Side-chain requirements of a minibinder against T cell receptor alpha variable 8-3

A binding site built largely from β-strands poses two chemical problems at once. Exposed backbone amides and carbonyls need hydrogen-bond partners in the proper register, while the neighbouring side chains, some oily and some charged, need a surface of matching shape and polarity. T cell receptor alpha variable 8-3 presents such a site, approached here by a 63-residue minibinder with two strands and two helices. Nothing has been assayed; all structures and effects on binding are a model's predictions.

Target sequence: MLLELIPLLGIHFVLRTARAQSVTQPDIHITVSEGASLELRCNYSYGATPYLFWYVQSPGQGLQLLLKYFSGDTLVQGIKGFEAEFKRSQSSFNLRKPSVHWSDAAEYFCAVG

Starting binder sequence: MEEEYRRALLEALGLPPDALVFMASVEPRPDGTLVARPAKEMSDEELAERYRRHEAYLRRAAQ

The first candidate is His54Asn, in the binder's second helix, where the histidine hydrogen-bonds to target Gln57 and Glu107 and rests against Phe109. Our model suggests that the change enhances recognition of the target, and it is carried forward. Asparagine still touches Gln57 and bonds to Glu107, and in a shifted pose binder Leu20 gains a backbone hydrogen bond with target Val112. The smaller polar group may let the first strand settle more favorably.

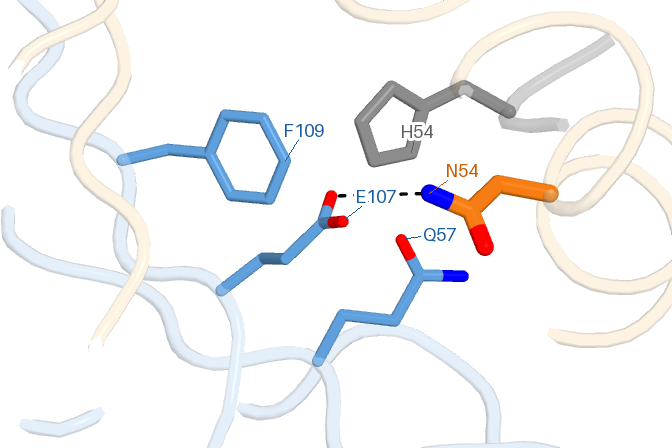
His54Asn beside target Gln57, Glu107 and Phe109, with the old side chain gray, the new one orange and target residues blue. In every panel, a dashed line is a polar contact in that particular model; the description keeps to bonds found in a majority of the models.

Leu13Tyr replaces a first-helix leucine that lies against target Tyr55 and Leu63. The prediction marks it as probably a worse binder than the best design so far, and leucine stays. The pose moves, the tyrosine meets target Pro7 and Ile11 instead, and the backbone bond to target Val112 disappears. A rigid, hydroxyl-bearing ring may fit poorly where the leucine sat.

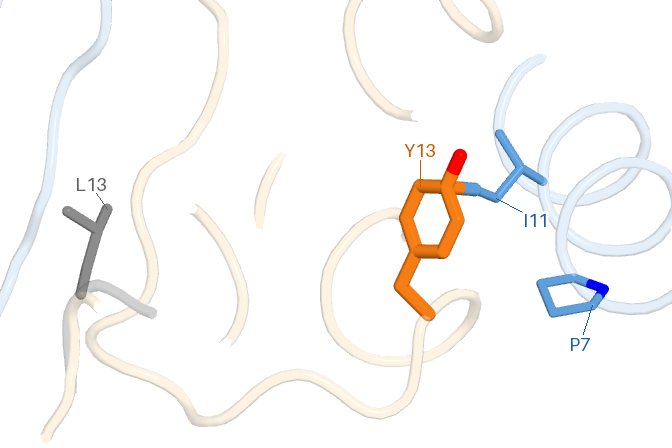
Leu13Tyr near target Pro7 and Ile11, with the earlier binder superposed on the new pose.

Leu13Pro + Ala36Glu alters the same leucine and a second-strand alanine whose backbone pairs with target Ile30. With both present, the binder's hold is expected to loosen greatly, and neither is kept. The model cannot place this candidate reliably, so contacts offer no explanation. Proline could disrupt the helix, and glutamate could bring charge into nonpolar surroundings.

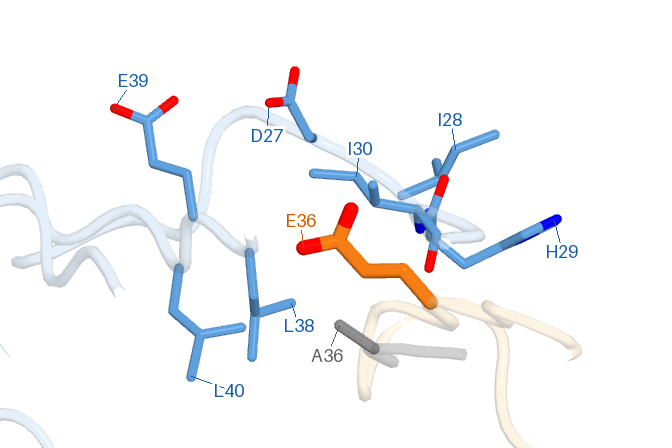
Ala36Glu superposed on the earlier design's pose, near target Ile30, Leu38, Glu39 and Leu40.

Leu34Tyr + Ala36Tyr changes that alanine along with binder Leu34, which pairs with the backbone of target Val32 and touches Val100. So modified, the binder is predicted to bind less readily, and the pair is dropped. Both backbone pairings survive; Tyr34 adds hydrogen bonds to target Glu34 and the Trp102 backbone, while Tyr36 reaches target Ile30 and Leu40. However, the pose shifts and binder Val26 leaves Leu40, suggesting that the rings displace existing packing.

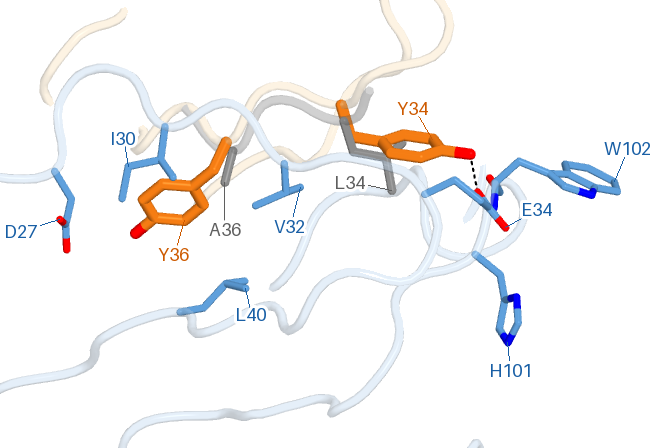
Leu34Tyr + Ala36Tyr with target Ile30, Val32, Glu34, Leu40 and Trp102.

Further along the second strand, Pro38Lys replaces a proline nestled against target Gln25, Ile28 and His29. The model suggests that this hinders recognition, so proline is retained. The lysine only grazes Ile28, and in the altered pose binder Leu9 loses target Leu63 and Phe109. A compact ring probably fits this surface better than a mobile, charged chain.

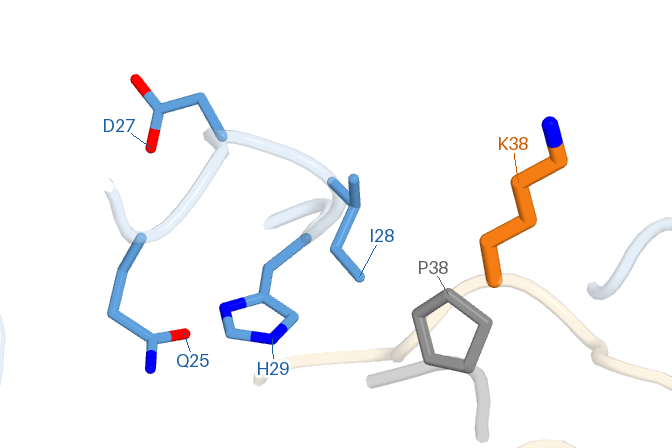
Pro38Lys with target Gln25, Asp27, Ile28 and His29.

Ala36Leu enlarges the alanine paired with target Ile30. It is predicted to be a roughly neutral change and is not adopted. Leucine preserves the backbone bond and adds contact with target Ile30 and Leu40, while binder Val35 parts from target Thr31. The gain and loss may cancel.

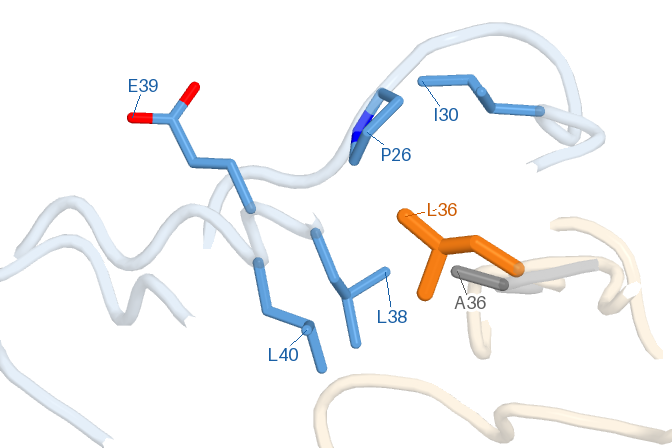
Ala36Leu with target Ile30, Leu38 and Leu40.

Leu20Val + Phe22Tyr lies in the first strand. Leu20 touches target Val23 and pairs with Val112; Phe22 contacts target Gln25, Cys42 and Cys110, pairing with the Cys110 backbone. Provided both changes are present, the modelled hold loosens, and the candidate is set aside. Valine keeps its backbone bond but loses Val23, tyrosine adds a hydrogen bond to Gln25, and the shifted pose lacks the salt bridge from binder Arg53 to target Glu107. Either change could be responsible.

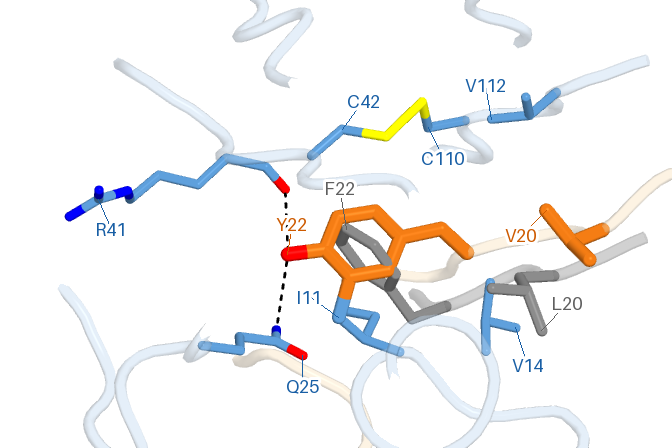
Leu20Val + Phe22Tyr with target Gln25, Cys42, Cys110 and Val112.

Leu13Met + Ala24Thr changes the leucine on target Tyr55 and Leu63, together with a first-strand alanine whose backbone pairs with target Tyr108. The binder is now predicted to bind far more readily, and this becomes the best design so far. Methionine keeps the leucine's partners and also reaches target Phe109, plausibly because its flexible, unbranched chain can follow the hydrophobic surface. Threonine shows the same pairing as alanine but may stabilize the strand, as β-branched residues often do. Their contributions cannot be separated.

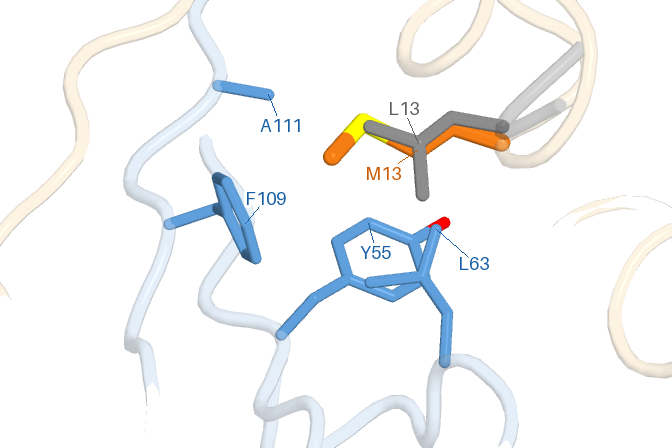
Leu13Met with target Tyr55, Leu63, Phe109 and Ala111.

Glu2Ser + Phe22Tyr replaces a glutamate near the amino terminus, which has no lasting target contact, and the phenylalanine that now touches target Cys42 and pairs with Cys110. The model labels this probably a better binder, and both changes are kept. Serine remains unengaged, while tyrosine adds packing against Cys110. That packing may help, but the same tyrosine fared worse alongside Leu20Val, so the surrounding sequence or the removal of a negative charge could also matter.

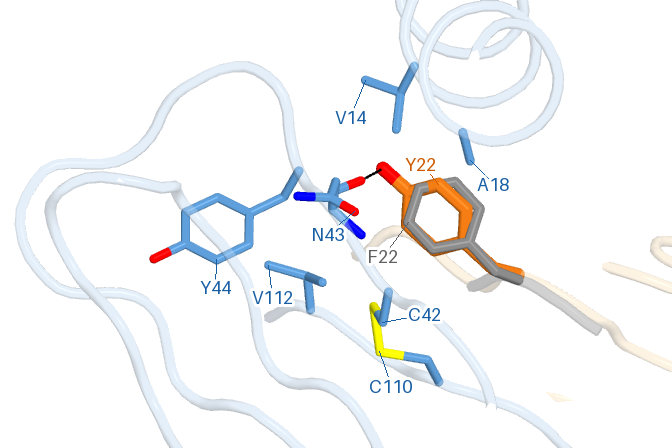
Phe22Tyr with target Cys42, Tyr44, Cys110 and Val112.

Thr24Ala + Asn54His restores two starting residues, replacing the threonine paired with target Tyr108 and the asparagine that touches and hydrogen-bonds to target Gln57. With these reversions, the hold is expected to loosen, so threonine and asparagine remain. Alanine maintains the backbone pairing, whereas histidine lies against target Gln57 and Glu107 without a hydrogen bond. This agrees with the earlier preference for asparagine, though it does not isolate a role for threonine.

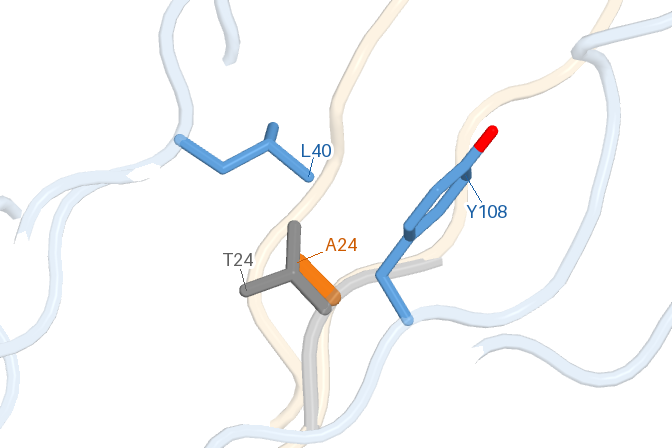
Thr24Ala with target Leu40 and Tyr108.

Ser25Lys replaces a first-strand serine that hydrogen-bonds to target Glu107. Carrying it, the binder is computed to bind much less readily, and the change is discarded. Lysine lies against the glutamate but forms neither that bond nor a salt bridge. The short hydroxyl seems well placed for the carboxylate, whereas the longer chain probably carries its charge past it.

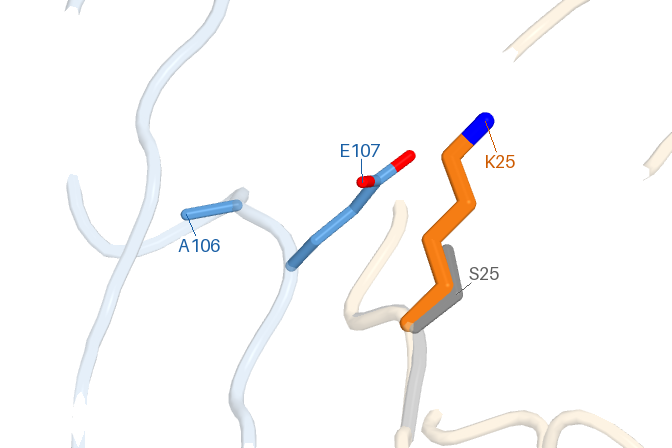
Ser25Lys with target Ala106 and Glu107.

Nearby, Met23Phe exchanges a methionine that rests on target Glu107 and Phe109. Our model suggests that it hinders recognition, and methionine stays. The ring has the same partners, but Glu107 loses its hydrogen bond with binder Ser25 and takes one from binder Tyr5. The stiffer side chain may disturb the polar arrangement beside it.

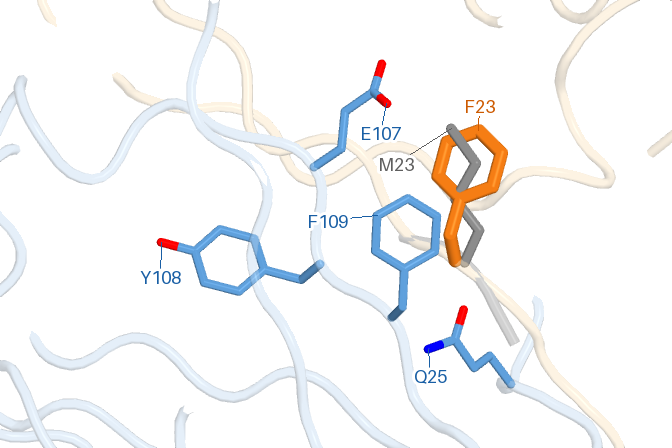
Met23Phe with target Glu107, Tyr108 and Phe109.

Met13Phe + Leu34Gly alters the methionine on target Tyr55, Leu63 and Phe109, and the leucine engaging target Val32 and Val100. By prediction it is probably a far worse binder, and it is rejected. Phenylalanine trades Phe109 for target Ala111, and glycine merely brushes target Thr31 and Val32. The pose shifts, with backbone pairing lost at both binder positions 34 and 36. Glycine's flexibility may unsettle the second strand, although the ring could share the blame.

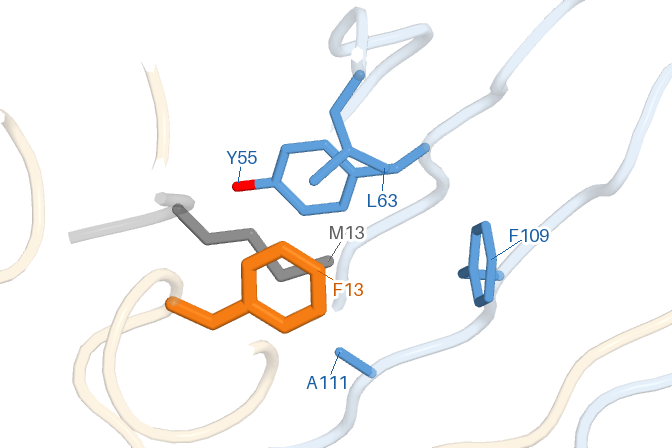
Met13Phe with target Tyr55, Leu63, Phe109 and Ala111.

Ala36Tyr is next tried alone, at the alanine paired with target Ile30. Provided it is present, the predicted hold loosens, and alanine is kept. Tyrosine retains the pairing, spreads over target Ile30, Val32, Leu38, Glu39 and Leu40, and bonds to the Glu39 backbone. These local gains do not explain the outcome. Target Glu107 again switches from binder Ser25 to Tyr5, so accommodating the ring may carry a cost elsewhere.

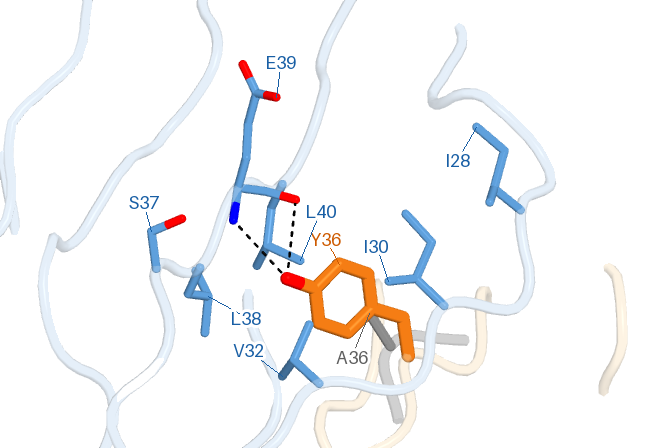
Ala36Tyr with target Ile30, Val32, Leu38, Glu39 and Leu40.

Arg6Ile + Gly32His replaces a first-helix arginine without a persistent target partner and a second-strand glycine that skims target Glu34. The binder is predicted to bind about as before, and the best design so far stands. Isoleucine is likewise unengaged, while histidine pairs with Glu34 through its backbone. A bond at the edge of the interface may gain little over bonding to water.

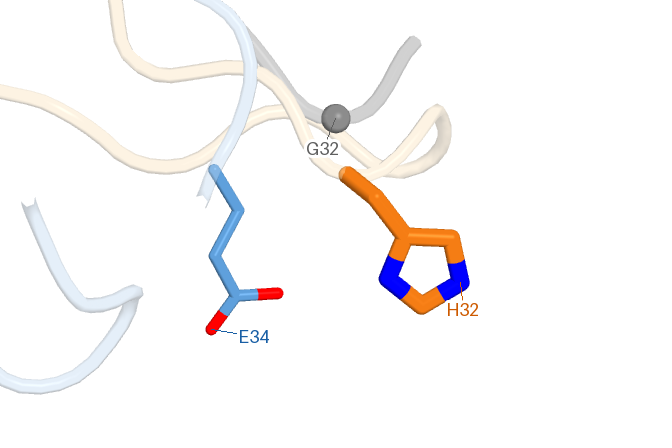
Gly32His with target Glu34.

Thr33Val + Glu41Phe changes a second-strand threonine lying on target Thr31 and a loop glutamate lying on target Ile28. The model suggests that the pair strongly hinders recognition, and neither is adopted. Valine still meets Thr31, but phenylalanine finds no stable partner. Despite new contacts along the first strand, binder Leu9 and Met13 lose target Phe109, and binder Met23 loses target Glu107. Those losses may account for the decline, which cannot be assigned to either change alone.

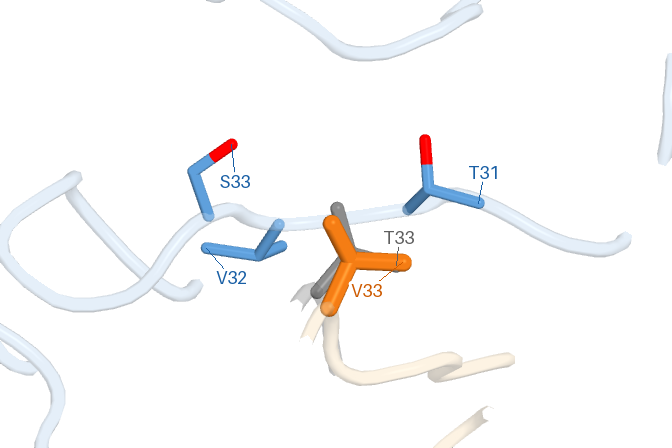
Thr33Val with target Thr31, Val32 and Ser33.

The best design overall carries Glu2Ser + Leu13Met + Phe22Tyr + Ala24Thr + His54Asn. It is predicted to bind far better than the starting design, with a confidently modelled interface.

Final binder sequence: MSEEYRRALLEAMGLPPDALVYMTSVEPRPDGTLVARPAKEMSDEELAERYRRNEAYLRRAAQ

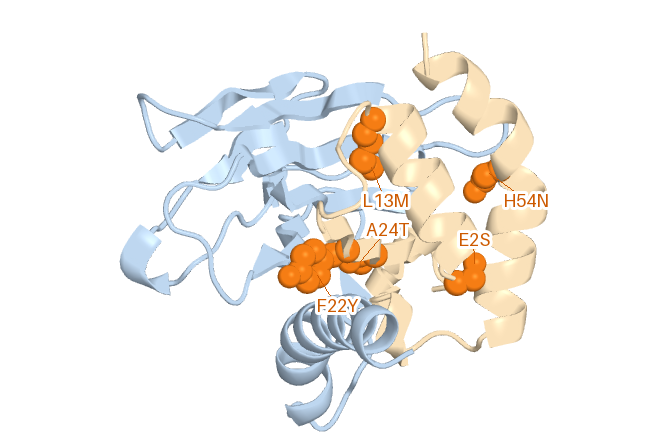
The final complex, with the target pale blue, the binder pale orange and side chains that differ from the start as orange spheres.

The predictions favor a binder that pairs backbone to backbone along two stretches of the target. Binder positions 20, 22, 24 and 26 meet target Val112, Cys110, Tyr108 and Ala106, while positions 34 and 36 meet target Val32 and Ile30. Around this framework they favor flexible nonpolar side chains at 13 and 23 over target Phe109, a short hydroxyl at 25 beside target Glu107, and a small amide at 54 against target Gln57. Binder Arg50 supplies a salt bridge to Glu107. Proline suits position 38, and alanine or leucine suits 36. Met13, Tyr22, Thr24 and Leu34 belong to the preferred binder, though their support comes from paired changes.

The predictions disfavor tyrosine at 13 or 36, phenylalanine at 23 and lysine at 25 or 38. Less certainly, they also disfavor proline in the first helix and glycine at 34. Added contacts appear worthwhile only when they preserve the strand pairing, the cover over target Phe109 and the serine's hydrogen bond to target Glu107.